Redesigning a nanobody against a thioesterase domain-containing protein

The target was a thioesterase domain-containing protein from Pseudomonadota: MEFSVRIPFVELLGFELHKFESGEAEITFKPSDDHLNSFDVVHGGASMTLLDVVMAHAARSVEVDMGCVTIEMKTSFMRAAKGPLTAKGKLLHRTATMAFTEGSIFDAAGKLCAHATGTFKFVARLPVGAGSVQAFNRISTD

The starting nanobody, numbered sequentially rather than by an antibody scheme, was: DVQLQESGGGLVQAGGSLRLSCAASGSINSFWTVGWWRQAPGKEREFVARIIGGDSPYLADSVKGRFTISIDSAENTLALQMNRLKPEDTAVYYCFAGTLREYWGQGTQVTVSS

In silico complex, binder last:
Amino acid sequence: MEFSVRIPFVELLGFELHKFESGEAEITFKPSDDHLNSFDVVHGGASMTLLDVVMAHAARSVEVDMGCVTIEMKTSFMRAAKGPLTAKGKLLHRTATMAFTEGSIFDAAGKLCAHATGTFKFVARLPVGAGSVQAFNRISTD
Amino acid sequence: DVQLQESGGGLVQAGGSLRLSCAASGSINSFWTVGWWRQAPGKEREFVARIIGGDSPYLADSVKGRFTISIDSAENTLALQMNRLKPEDTAVYYCFAGTLREYWGQGTQVTVSS
């Protein structure tokens, strides 16, 4: 399936969306050489981006007309990430404006490589420009 | 503690089919990952197939198009349907389930004769 909005950094990394519903998301990532660290495994920054995006999509899956912004995330790197990766995001709890999530990255064999928790804030999603700035400035927290 | 038990192995002629099952002592849907690995004599255990989150199947290239992995939630079992079997598929097949811990079955022998 396609991402519902254009996300240039996601396009740069080549993430593919496979699930986006009911507080859940699944994204696959096939790393290229440009995504590796000096040990020839997936860079921690790429893994954190994958977790951020999959958790954000898990949150957005219950408010498809909204965007969301990352408030915080904490990532544990447990196993070197190599080859095709699958990320799963799950909405744990929400309020009117906030989402609490977790995300996991698995290698091709299904072994856990990294895990994160994340907190997101729902924001109005408007066309690029003045409207986007106004929506961001007027967003209140619960 | 989780216990996994494989069944359905045996001897089959090349081109034939077998269906492996793995029963779990706990709910199979509570695991992050379930799957199958195999080990031929004198070789390392190799990945065959897995499912992440009950809905994300993936198969090794060597078995794509021939094998199918599935969960039967009603029976609480993981299955591996193996079609068009080749002598190269001869191995002990192990059920695998993962959370923070990894659990393995004792294995079931599959032998494919030419």

All the structures here were computed, so every effect on binding is a prediction rather than a measurement.

Mutant 1. The first change was R50T, in the nanobody's CDR2. Arg50 lay against Ala109 and Gly110 in a target loop and hydrogen-bonded to the backbone of Ala108. Predicted affinity fell, and the starting design remained the parent sequence. The mutant could not be placed reliably on the target. With the rest of CDR2 as it was, the shorter threonine may have been unable to replace arginine's hold on the loop.

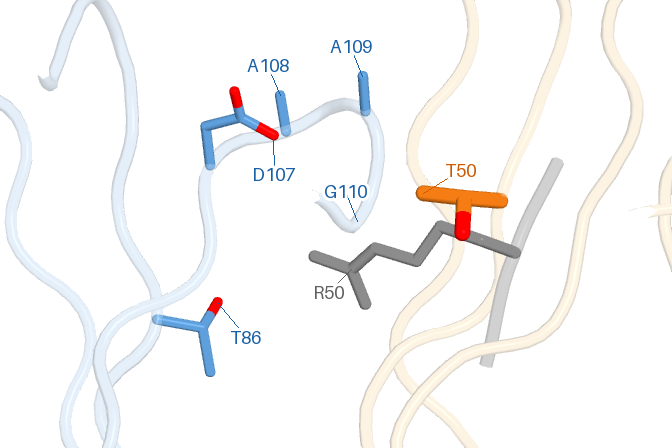
R50T beside target residues Ala108, Ala109 and Gly110, with the old side chain in gray, the new one in orange and the target's residues in blue. Here and below, any dashes link polar atoms that lie close in one sampled model; some don't hold up in repeat predictions, and the text doesn't count them.

Mutant 2. G54I put a branched, hydrophobic side chain on CDR2, where Gly54 had made no consistent contact with the target. The result was a decrease in predicted affinity, and the change was set aside. The modeled complex was too uncertain to interpret, and with no old contact to lose, the interface offered no explanation.

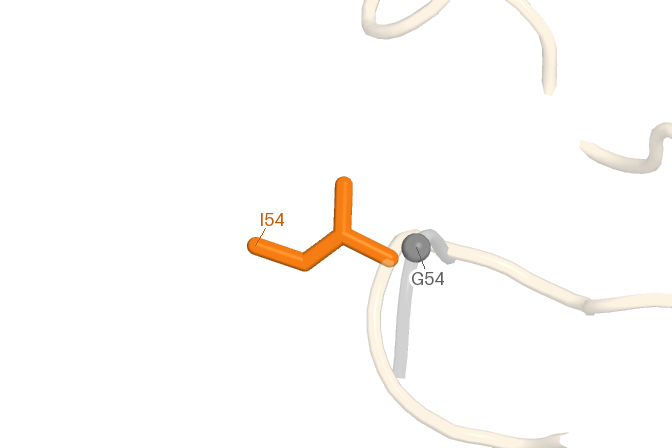
G54I laid onto the parent's pose, with no target residue near enough to be drawn.

Mutant 3. Ser56, also in CDR2, formed a hydrogen bond with Glu26 on a target strand, and S56L swapped it for leucine. Predicted affinity decreased, so serine stayed. No dependable binding arrangement emerged. Leucine has no hydroxyl to offer a carboxylate, which probably made it a poorer neighbor for Glu26.

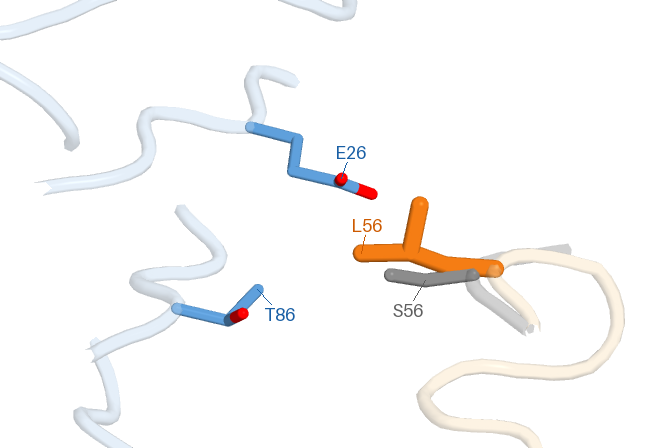
S56L laid onto the parent's pose, near the target's Glu26 and Thr86.

Mutant 4. D55E lengthened an acidic CDR2 side chain by one carbon. Asp55 formed salt bridges with the target's Lys19 and Lys88, while also sitting close to the like charges of Glu24 and Glu26. Predicted affinity fell, and the parent sequence was kept. The mutant's position on the target was uncertain. In this arrangement of the loop, extra reach may have upset the balance between attractive and repulsive neighbors.

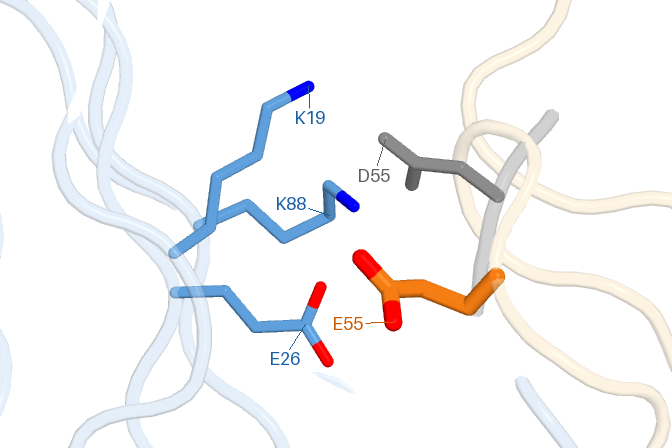
D55E with the target's Lys19, Glu26 and Lys88.

Mutant 5. In CDR1, T33S removed a methyl group from Thr33, which rested against the target's Gly110 and hydrogen-bonded to its backbone. This mutant had lower predicted affinity and was dropped. Its complex could not be modeled with confidence. Serine keeps the hydroxyl, so the likely loss was threonine's snug fit and its more restricted orientation.

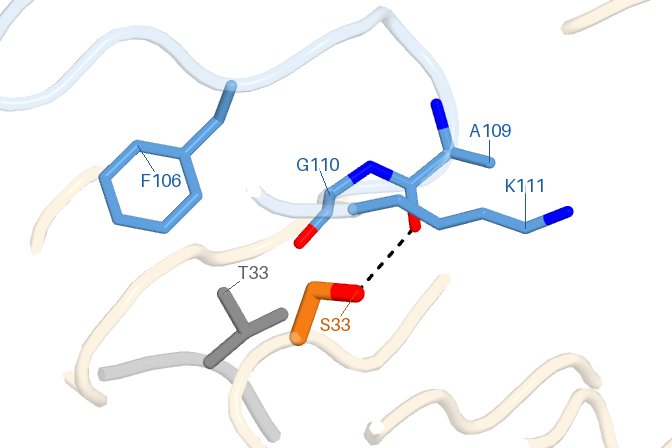
T33S near the target's Phe106, Ala109, Gly110 and Lys111.

Mutant 6. G53T added a side chain at Gly53, a CDR2 residue that only grazed the target's Lys88. Predicted affinity decreased, with no trustworthy placement on the target, and glycine was retained. So slight a contact explains little, though the loop may have needed a backbone shape that a branched residue adopts poorly.

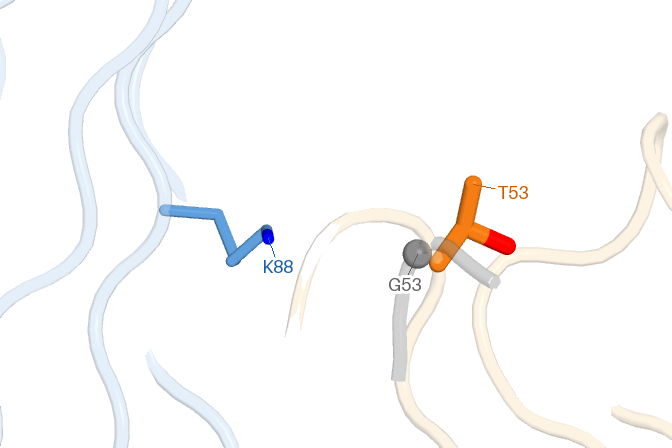
G53T laid onto the parent's pose, beside the target's Lys88.

Mutant 7. Ile52 of CDR2 nestled among the target's Thr86, Lys88, Phe106 and Gly110, and I52D replaced it with a small acid. Predicted affinity fell, leaving the parent sequence unchanged. The mutant found no well-defined position. Although Lys88 was a possible charge partner, burying a carboxylate against Phe106 would probably cost more than that pairing could repay.

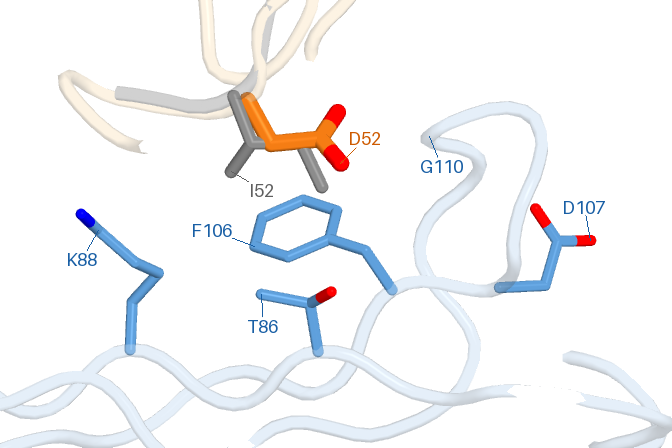
I52D laid onto the parent's pose, among the target's Thr86, Lys88, Phe106 and Gly110.

Mutant 8. R50T and G54I were next made together. In the parent sequence, Arg50 still held the target loop from Ala108 to Gly110, and Gly54 had no regular partner. Predicted affinity rose, and the double mutant became the parent sequence. Thr50 touched Ala109 and hydrogen-bonded to its backbone, while Ile54 just brushed Glu26. Elsewhere, the nanobody's Trp32 gained contact with Ser104, Phe47 with Ala108, and Tyr58 with Pro84. Trp32 also left Leu112, Ile52 no longer packed against Lys88, and Asp55 lost its salt bridge to Lys19. Each change had lowered predicted affinity alone, so the gain belonged to the pair, which seems to have let the nanobody settle into a somewhat different fit.

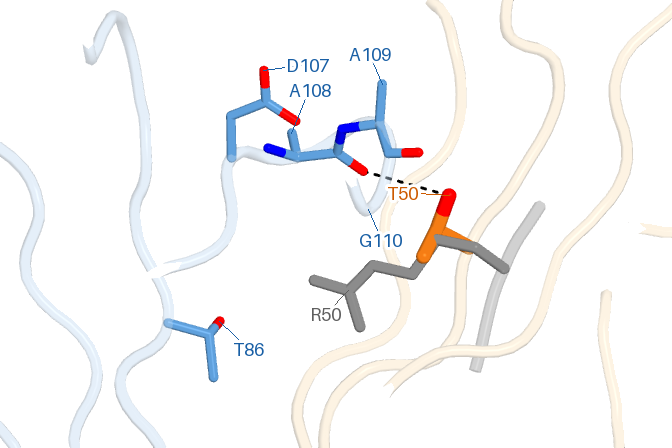
The R50T change of the double mutant, beside the target's Ala108, Ala109 and Gly110.

Mutant 9. W32F shrank the CDR1 aromatic residue that now lay across the target's Lys88, Ser104 and Phe106. Predicted affinity decreased, and tryptophan stayed. Phe32 still reached Lys88 and Phe106 but no longer met Ser104, suggesting that the larger ring system covered this stretch of sheet better.

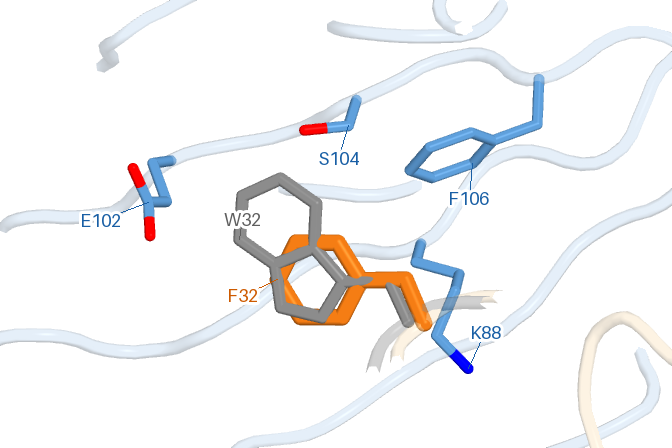
W32F against the target's Lys88, Glu102, Ser104 and Phe106.

Mutant 10. I52Y introduced a large aromatic side chain into CDR2. Ile52 was in contact with the target's Thr86, Phe106 and Gly110, and its backbone hydrogen-bonded to Lys88. Predicted affinity fell sharply, and the change was discarded. No credible complex was obtained. Tyrosine was probably too bulky, and together with the aspartate result this pointed to a site suited to a compact hydrophobic residue.

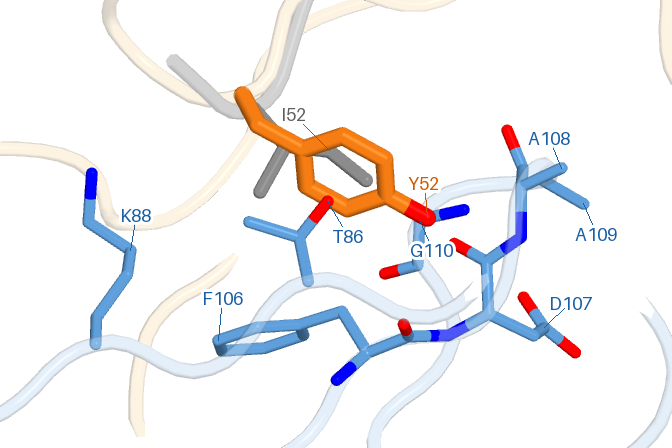
I52Y laid onto the parent's pose, among the target's Thr86, Lys88, Phe106 and Gly110.

Mutant 11. T33L in CDR1 was combined with T50P in CDR2. Thr33 touched the target's Phe106 and Gly110 and hydrogen-bonded to the Gly110 backbone, while Thr50 touched Ala109 and bonded to its backbone. A large decrease in predicted affinity followed, and both threonines were kept. The mutant's placement was unreliable. Neither new side chain can donate a hydrogen bond, and proline might also have distorted the nanobody's backbone, but the effects of the two changes could not be separated.

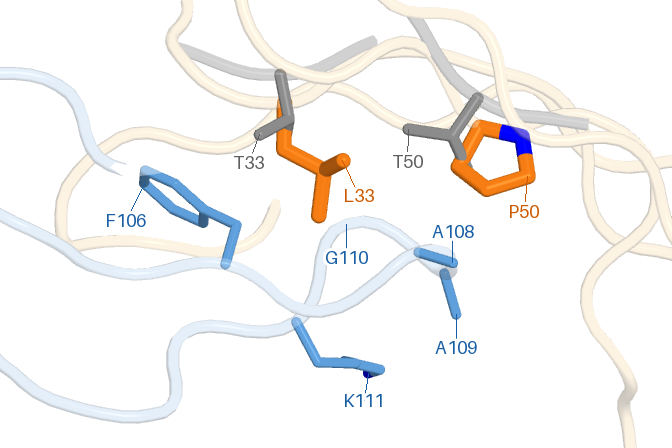
T33L and T50P laid onto the parent's pose, near the target's Phe106 and its loop from Ala108 to Lys111.

Mutant 12. Tyr58 of CDR2 leaned on the target's Pro84 and Ala108 and hydrogen-bonded to Thr86, and Y58D exchanged it for aspartate. Predicted affinity fell steeply, so the parent sequence stood. How this mutant would sit on the target remained unclear. A short, charged side chain probably could not replace a ring covering nonpolar proline and alanine.

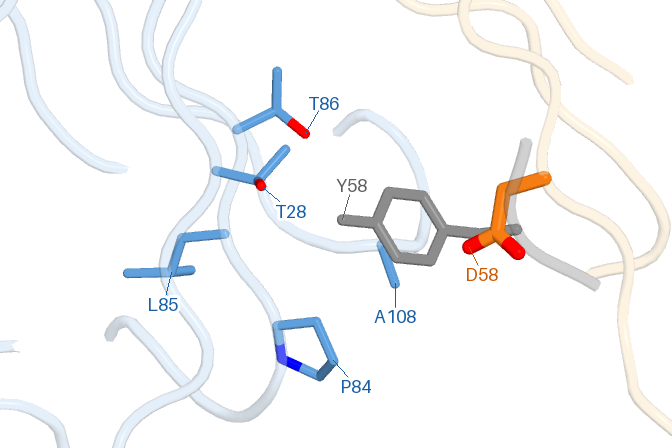
Y58D near the target's Pro84, Thr86 and Ala108.

Mutant 13. D55E was tried again, this time alongside Thr50 and Ile54. Here Asp55 made only glancing contact with His18, on a target strand. Predicted affinity increased greatly, and the mutant became the parent sequence. Glu55 lay against His18 and hydrogen-bonded to it, and the nanobody's Trp32 gained contact with the target's His115. The same change had lowered predicted affinity in mutant 4, when this position faced a cluster of mixed charges. With the loop reseated, the extra carbon apparently brought a new partner within reach.

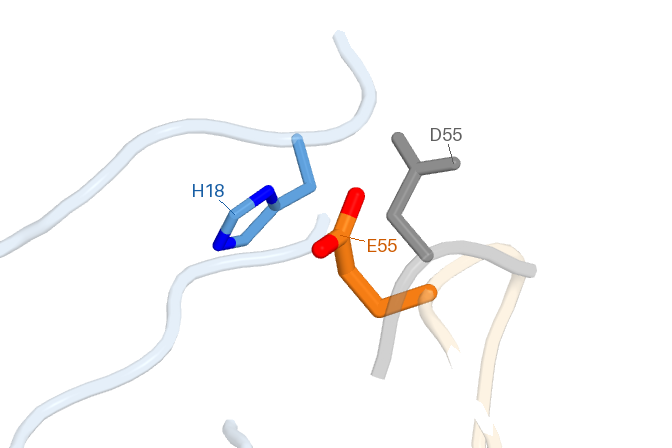
D55E beside the target's His18.

Mutant 14. G98Q gave a long polar side chain to Gly98, a CDR3 residue with no lasting contact on the target. Predicted affinity rose, and the change joined the parent sequence. Gln98 met the target's Phe106 and Leu112 and hydrogen-bonded to the Leu112 backbone. The nanobody's Trp32 also regained Leu112, and its Phe96 reached Lys111. Glutamine probably filled unused space, laying its carbons on hydrophobic surface while its amide found a backbone partner.

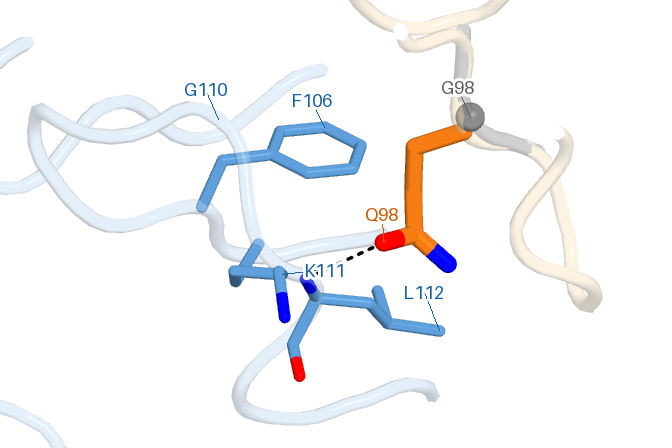
G98Q with the target's Phe106, Gly110, Lys111 and Leu112.

Mutant 15. E55D shortened the CDR2 glutamate that touched and hydrogen-bonded to the target's His18. Predicted affinity decreased, and Glu55 was retained. Asp55 still contacted the histidine but lost the hydrogen bond. Since the charge was unchanged, this supported the idea that reach mattered in this arrangement.

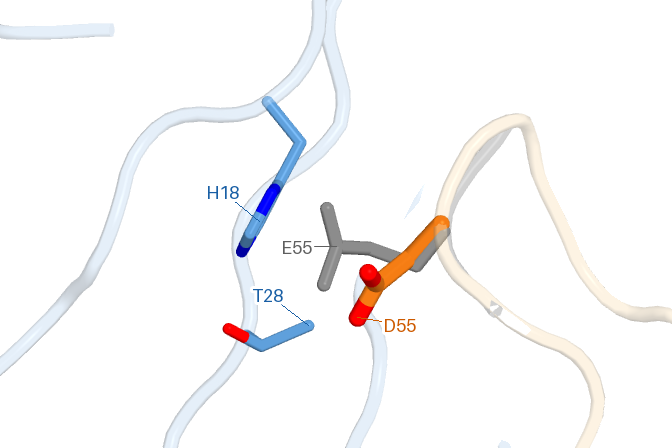
E55D near the target's His18 and Thr28.

The best design overall was mutant 14, carrying R50T, G54I, D55E and G98Q. Its interface was modeled with confidence, and its predicted affinity was far above that of the start.

Its sequence was: DVQLQESGGGLVQAGGSLRLSCAASGSINSFWTVGWWRQAPGKEREFVATIIGIESPYLADSVKGRFTISIDSAENTLALQMNRLKPEDTAVYYCFAQTLREYWGQGTQVTVSS

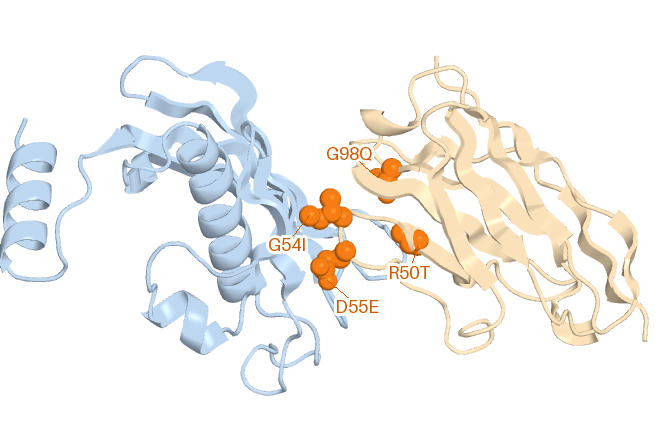
The final complex, with the target in pale blue, the nanobody in pale orange and the side chains that differ from the start as orange spheres.

On this target, the predictions favored gripping the loop from Ala108 to Leu112 through its backbone. The nanobody's Thr33 bonded to Gly110, Thr50 to Ala108 and Ala109, and Gln98 to Leu112, all with uncharged polar side chains. The nanobody's Trp37, Phe47 and Phe96 lined the same loop, its Leu100 touched His115, and its Glu102 formed salt bridges with Arg79 and Lys111, though none of these positions was varied.

Around that loop, the predictions favored well-fitted nonpolar cover: a broad tryptophan at nanobody position 32 over Ser104 and Phe106, a compact isoleucine at 52 between Thr86 and Phe106, and tyrosine at 58 against Pro84 and Ala108. Toward His18, they favored an acid at 55 long enough to hydrogen-bond, next to Ile54, which finally rested on His18 and Lys19.

They disfavored aspartate at 52 or 58, a bulky ring at 52, smaller residues at 32 or 33, and the pairing of Leu33 with Pro50. In the starting design, they also preferred Gly53 to threonine and Ser56 to leucine. Above all, they favored treating CDR2 as a unit, since Thr50 and Ile54 raised predicted affinity only together, and Glu55 did so only once that pair was in place.